Student: A lone tryptophan sits in a loop at this site on a bacterial diamine N-acetyltransferase.

The target's sequence is: MAVQVTVRMIRKNDLEAVVAIDKLITGQERREYYQRKLAMALDNEHNVNASVVAEVGGKVVGFMMGDVLFGEYGIADSSATIDTLGVHPDFQKHGVASDLMDQFLMNMKAANVKKIYTLVNWNDFALEGFFSRHKFQPSKRISLELQLP

The starting minibinder, 65 residues long, is: MDEFEKFKKELLEILKKEVKKHPEKFDLFEDFDIDDPIDQQKLLAKEIFKMAREAGYGEEEEVYF

The predicted pose of the binder on its target:
């Protein structure tokens, strides 16, 4: 039976659902991270909200959070990022992550975003496969890091 | 040597041999240089991404980050 998924913009009161889903997946409580991401997403004076949630039967079961990088004159210049994604374990393999991505992509097109960036661990083959199916490609940029003491 | 660096080194050695023997199996970009570290990173990213896609990863299994 197909699960009916509704995707909408993230709201202030979605924090608890996002934290709960993240805890179910990772075993961690990354509340401060999601508080920051949500505060940024809802700051309409300085940001475009790029973050969405998926609902089934009125319950939030998934999320995809990102940012739009503004250009000059208050118009989104050319890019956005996808920073985090999670789907409640009971709703995985029902197309929820793809529904989140599809709505995110529609929203970015409407905002005149030209390019979407993300980073994945080299050994996260599931995530690499997911992005590949949604037509992401390795970028012309390489990721560099320096370990500090 | 950490796990990523070991994987990268081993995969690159395989890819260098395969690109030389069967360049037609790879979608090599113009001016590709197998000895250029930047081109090596690009090849690695492409091949890992391709392998993940072809093996069926990411079909709504546990994706998160």
């Amino acid at each position: 039976m197909a699960v009916q998924v509704t995707v909408r913009m993230i709201r202030k009161n979605d924090l608890e659902a996002v934290v709960a889903i993240d805890k179910l997946i990772t075993g961690q409580e990354r509340r401060e991270y999601y508080q920051r991401k949500l505060a940024m997403a809802l700051d309409n004076e300085h940001n475009v909200n790029a973050s969405v949630v998926a609902e089934v039967g009125g319950k939030v079961v998934g999320f995809m959070m990102g940012d739009v990088l503004f250009g000059e004159y208050g118009i989104a210049d050319s890019s956005a990022t996808i920073d985090t994604l999670g789907v409640h374990p009971d709703f995985q393999k029902h197309g929820v992550a793809s529904d989140l991505m599809d709505q995110f992509l529609m929203n970015m097109k409407a905002a005149n975003v030209k390019k979407i960036y993300t980073l994945v661990n080299w050994n996260d083959f599931a995530l690499e496969g997911f992005f590949s199916r949604h037509k992401f490609q390795p970028s012309k940029r390489i990721s560099l890091e320096l370990q500090l003491p | 040597m950490d796990e990523f660096e070991k994987f990268k080194k081993e995969l690159l050695e395989i890819l260098k041999k395969e690109v030389k023997k069967h360049p037609e199996k790879f979608d090599l970009f113009e001016d590709f240089d197998i000895d250029d570290p930047i081109d090596q990173q690009k090849l690695l990213a492409k091949e890992i991404f391709k392998m993940a896609r072809e093996a069926g990863y990411g079909e709504e299994e546990e994706v998160y980050f």

Tutor: All structures and outcomes here are computed predictions, not measurements. Each variant is compared with the working design, the best one so far.

Student: What does F65→L do at the binder's C-terminus?

Tutor: It ranks better and becomes the working design. The starting binder has no reliable placement, but L65 now nestles against target I82, D83, T84, L85, L127 and F131, while its backbone hydrogen-bonds to T84 and L85. Leucine may fit this largely hydrophobic pocket more easily than a rigid ring.

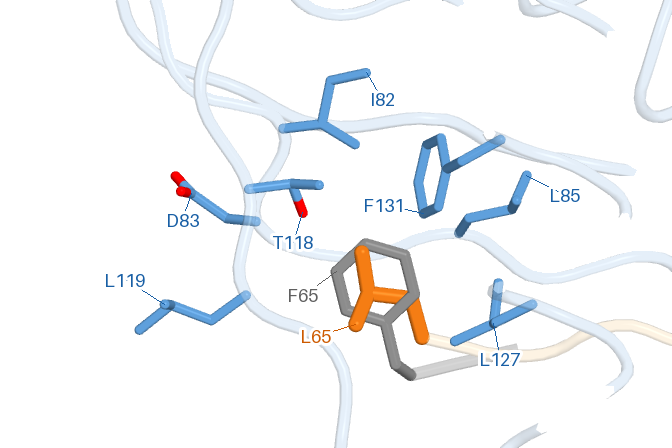
F65→L near target I82, L85, L127 and F131, with the old side chain gray, the new one orange and target residues blue. In every panel, a dashed line is a polar contact in that particular model; the text counts only contacts that most of the models share.

Student: And the loop substitutions G56→Y and Y64→M?

Tutor: They rank far worse, and the binder's placement becomes uncertain. G56 only grazes target R133, whereas Y64 hydrogen-bonds to target D22 and R30 and rests against I25 and T26. Methionine lacks tyrosine's ring and hydroxyl, though replacing a flexible glycine could also hurt.

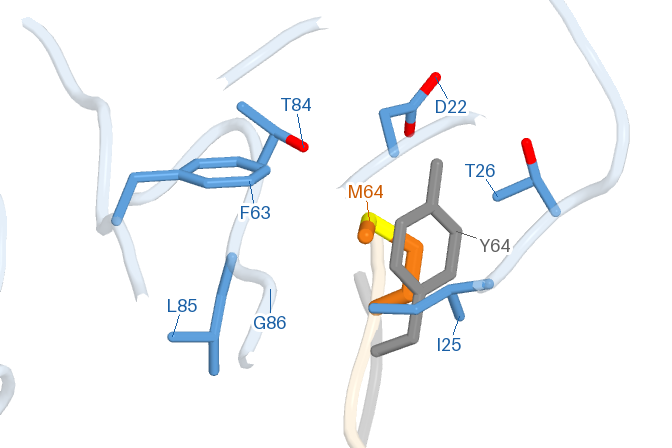
Y64→M beside target D22, I25 and T26.

Student: How about I38→V with L65→V?

Tutor: That pair ranks worse, with no dependable pose. I38, in helix 2, contacts target I142, and L65 occupies the pocket by target L85. Valine may be too short at either place.

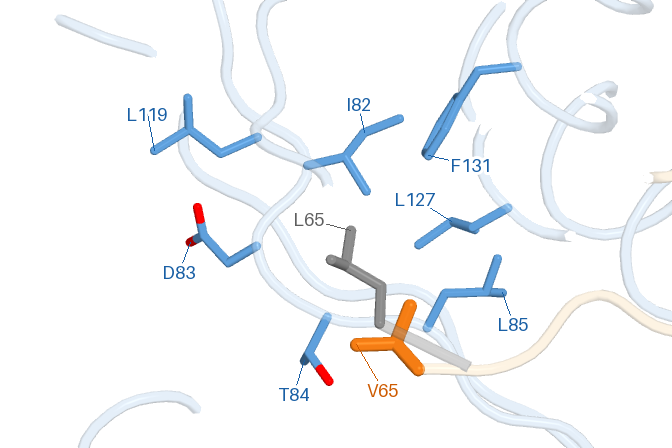
L65→V among target I82, L85, L127 and F131.

Student: What happens with E60→Y and E61→W?

Tutor: The variant ranks far worse and cannot be placed reliably. In the working design's tail, E60 makes a backbone hydrogen bond with target K93, and E61 hydrogen-bonds to the backbone of target A97 and S98. Tryptophan probably cannot replace that carboxylate, but neither substitution is isolated.

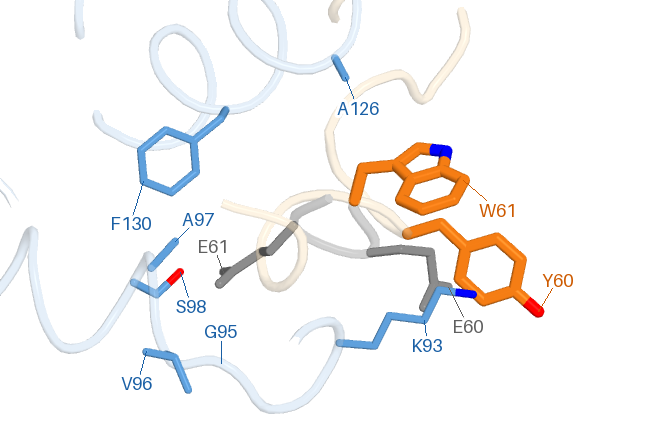
E60→Y and E61→W near target K93, A97, S98 and F130.

Student: And I48→V with E59→S?

Tutor: Worse, again without a trustworthy pose. I48 in helix 2 leans on target F125, and E59 in the tail lies against target R133. Shortening either side chain could weaken its contact.

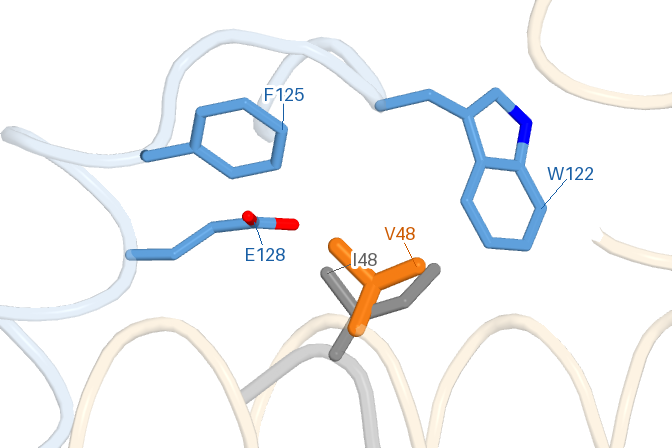
I48→V beside target W122, F125 and E128.

Student: What about E61→V alone?

Tutor: It ranks worse, leaving the placement uncertain. Valine's side chain cannot accept the hydrogen bonds that glutamate takes from target A97 and S98, which suggests that this position needs an acceptor.

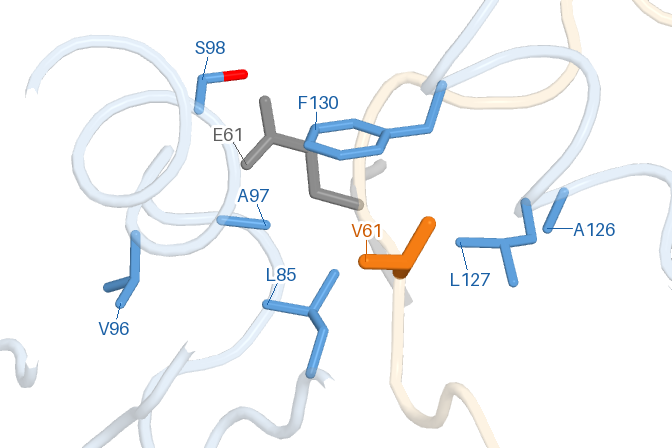
E61→V near target V96, A97, S98 and F130.

Student: How do F4→M and G58→P fare?

Tutor: They rank worse, and no clear pose emerges. F4 in helix 1 rests on the target's tryptophan, W122, while the backbone of loop residue G58 hydrogen-bonds to target R133. Losing the ring or stiffening the loop could be responsible.

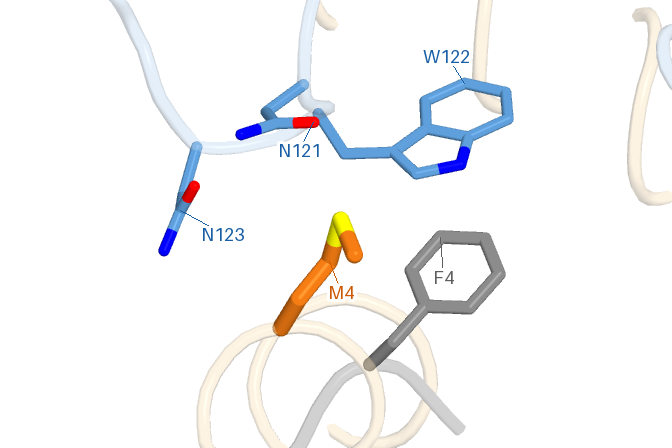
F4→M beside target N121, W122 and N123.

Student: What about F49→L with E61→D?

Tutor: This ranks better, and both carry forward. D61 trades glutamate's bonds for hydrogen bonds along the target backbone from K93 through A97, so the shorter acid seems to nest in that loop. In helix 2, L49 keeps target E128, S132 and P138, leaves F131 and F136, and adds Q137 and a backbone hydrogen bond to S132. Elsewhere, binder E59 gains a salt bridge to target R133, while some contacts go, including I48's with target F125. Neither substitution can take sole credit.

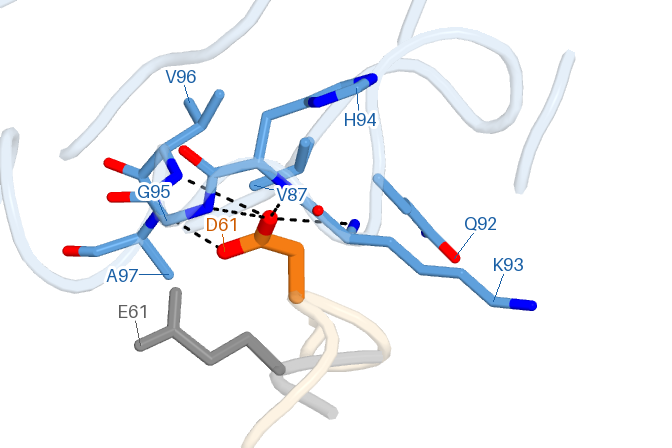
E61→D with target V87 and Q92 through A97.

Student: And L44→Y with V63→Q?

Tutor: They rank far worse, with no reliable placement. L44 in helix 2 touches target W122, and V63 in the tail sits against target L85, A126, L127 and F130. Tyrosine may crowd the former spot, or polar glutamine may suit the greasy latter one poorly.

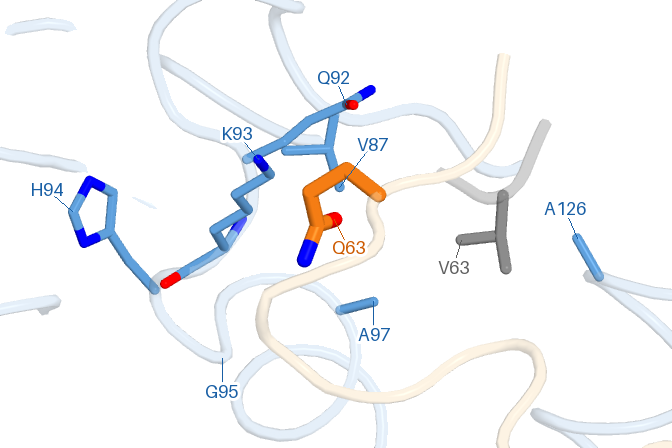
V63→Q, laid onto the earlier design's pose, near target V87, Q92, A97 and A126.

Student: What comes of A52→Q and E60→Y?

Tutor: The ranking is far worse. Q52, in helix 2, keeps alanine's contacts with target F125 and E128 and even adds a hydrogen bond to E128. Y60 retains the backbone bond to target K93. However, binder E59 loses its salt bridge and L49 its packing against target S132, which may outweigh the gain.

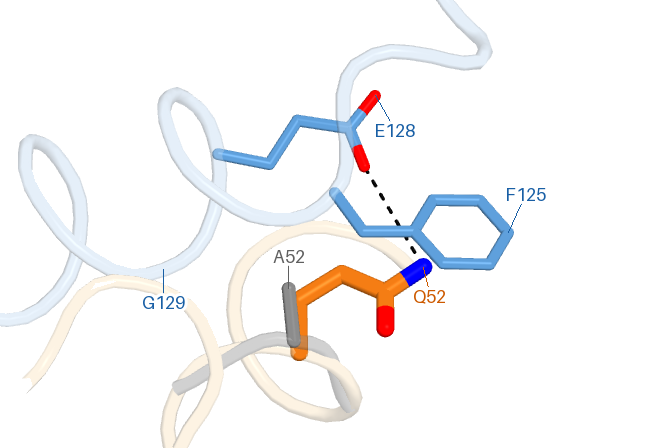
A52→Q beside target F125, E128 and G129.

Student: How about K8→R with Y64→L?

Tutor: That also ranks far worse. L64 still touches target I25 and T26 but loses tyrosine's hydrogen bonds to D22 and R30. In helix 1, R8 gives up lysine's contact with target W122, and the packing around that tryptophan shifts. Either loss could matter.

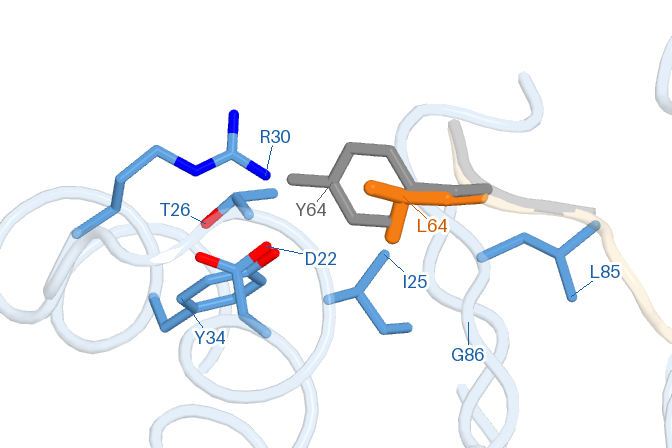
Y64→L near target D22, I25, T26 and R30.

Student: And Q41→K with K42→L, in helix 2?

Tutor: They rank better and join the working design. K41 lies against target W122, which glutamine only brushes, perhaps because lysine's long carbon chain suits the ring. L42 only skims target K140, where K42 sits close, so repulsion between like charges may ease. Their contributions cannot be separated.

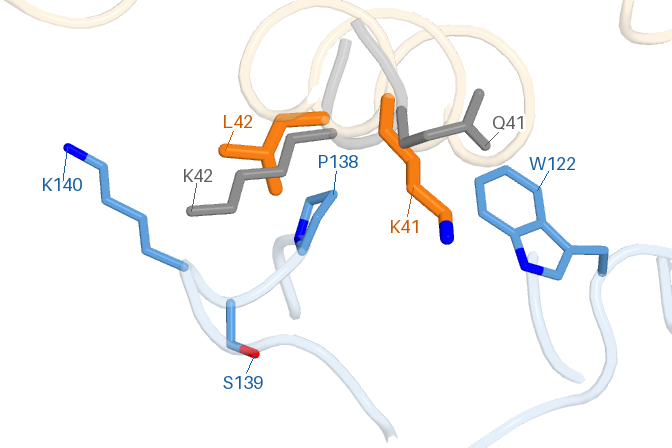
Q41→K and K42→L with target W122, P138, S139 and K140.

Student: What do the loop substitutions F29→E and D36→N do?

Tutor: The variant ranks better, so both stay. Phenylalanine's packing against target K140 becomes a salt bridge from E29, although binder K46 loses a hydrogen bond to target Q137. Position 36 has no lasting contact before or after, making the charge pair the likelier explanation, though it isn't isolated.

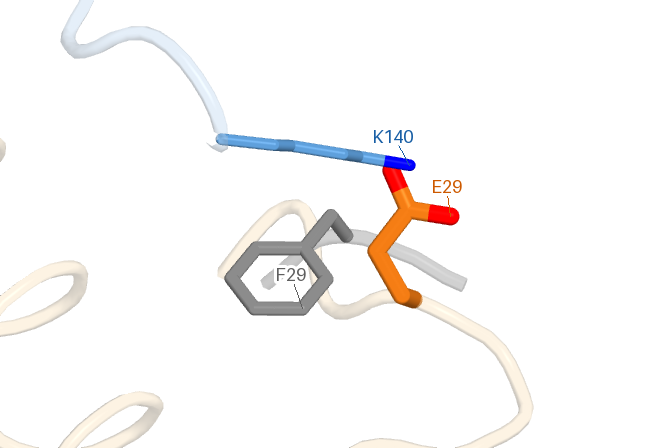
F29→E beside target K140.

Student: How about D2→S and E60→D?

Tutor: They rank about the same and are not kept. Position 2 makes no consistent contact, and D60 preserves the backbone bond to target K93. Target R133 exchanges its salt bridge with binder E59 for a bond to the G58 backbone.

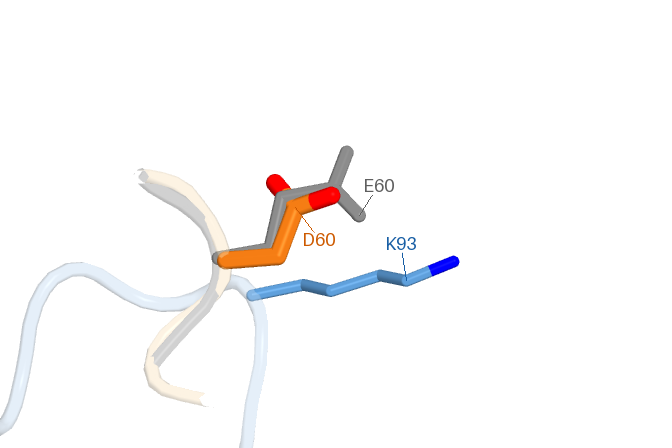
E60→D beside target K93.

Student: And E62→S alone?

Tutor: It ranks worse. In the tail, E62 rests against target A126, while serine only grazes A126 and Q92. Lost packing or lost charge might contribute.

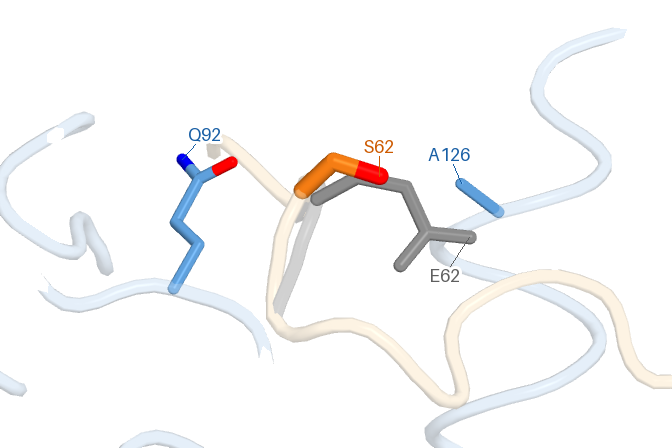
E62→S near target Q92 and A126.

Student: What about reversing a charge with R53→E?

Tutor: The ranking hardly moves, so R53 stays. This helix 2 position still hydrogen-bonds to target S132 and contacts R133, losing only a backbone bond to R133. Positive charge seems dispensable here.

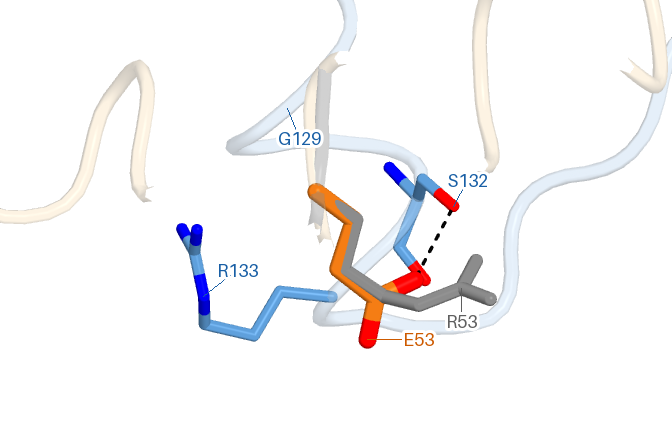
R53→E near target G129, S132 and R133.

Student: And E60→D with E62→D?

Tutor: They come out about level, leaving the working design unchanged. D60 holds target K93 as before, and D62 only grazes target Q92 and A126, just as serine does. Contacts therefore don't explain why serine ranks worse; the retained negative charge may be the difference.

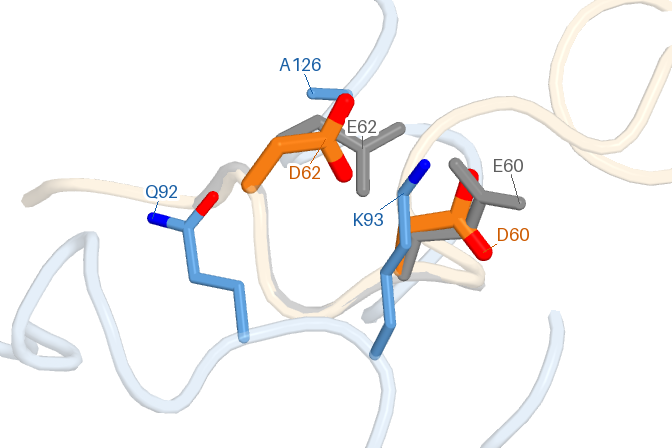
E60→D and E62→D with target Q92, K93 and A126.

Student: What about H22→N with E60→D?

Tutor: There is no real change in rank, and neither is kept. Loop position 22 has no stable contact either way, and D60 maintains the bond to target K93. Binder G58 gains a backbone bond to target R133, while E62 slips off target A126.

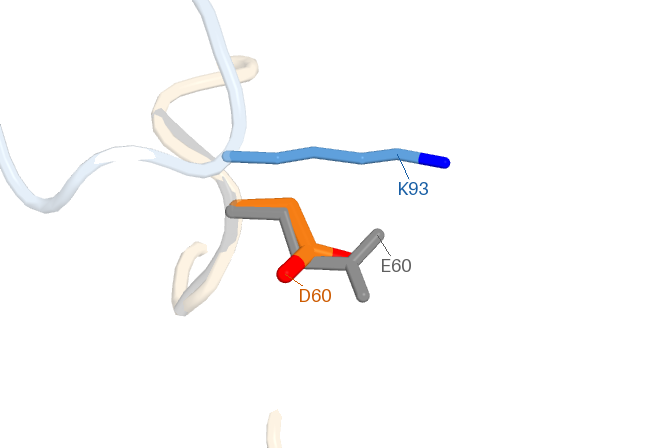
E60→D next to target K93.

Student: Which design is best overall?

Tutor: The one carrying F29→E, D36→N, Q41→K, K42→L, F49→L, E61→D and F65→L. It ranks far better than the start and has a confidently predicted interface.

Its sequence is: MDEFEKFKKELLEILKKEVKKHPEKFDLEEDFDIDNPIDQKLLLAKEILKMAREAGYGEEDEVYL

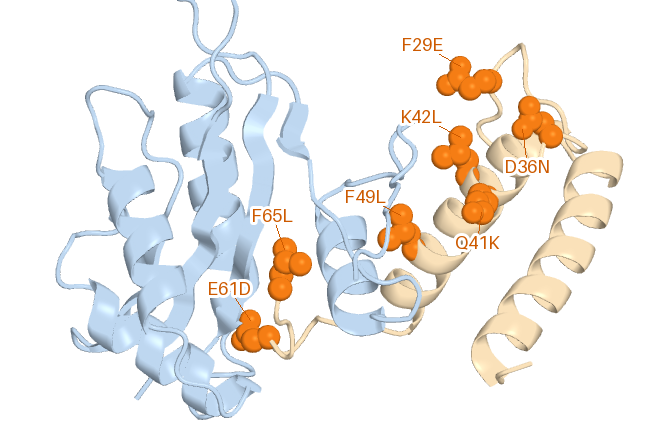
The whole final complex, with the target pale blue, the binder pale orange and side chains that differ from the start as orange spheres.

Student: So what does this target want from a binder?

Tutor: The predictions favor a closely fitted tail: aspartate at 61 for the target's K93 to A97 backbone, valine at 63 and leucine at 65 for the hydrophobic surface around target L85 and L127, and tyrosine at 64 for target D22 and R30. An acid appears preferable at 62, while 60 bonds through its backbone and tolerates either acid.

Beyond the tail, they favor hydrophobic F4, L44 and I48 around target W122, leucine at 49, a small alanine at 52, and glutamate at 29 facing target K140. Much of this rests on paired substitutions. The clearest things to avoid are phenylalanine at 65, valine at 61 and serine at 62. More tentatively, avoid replacing Y64, making 63 polar, or putting aromatic rings at 60 and 61.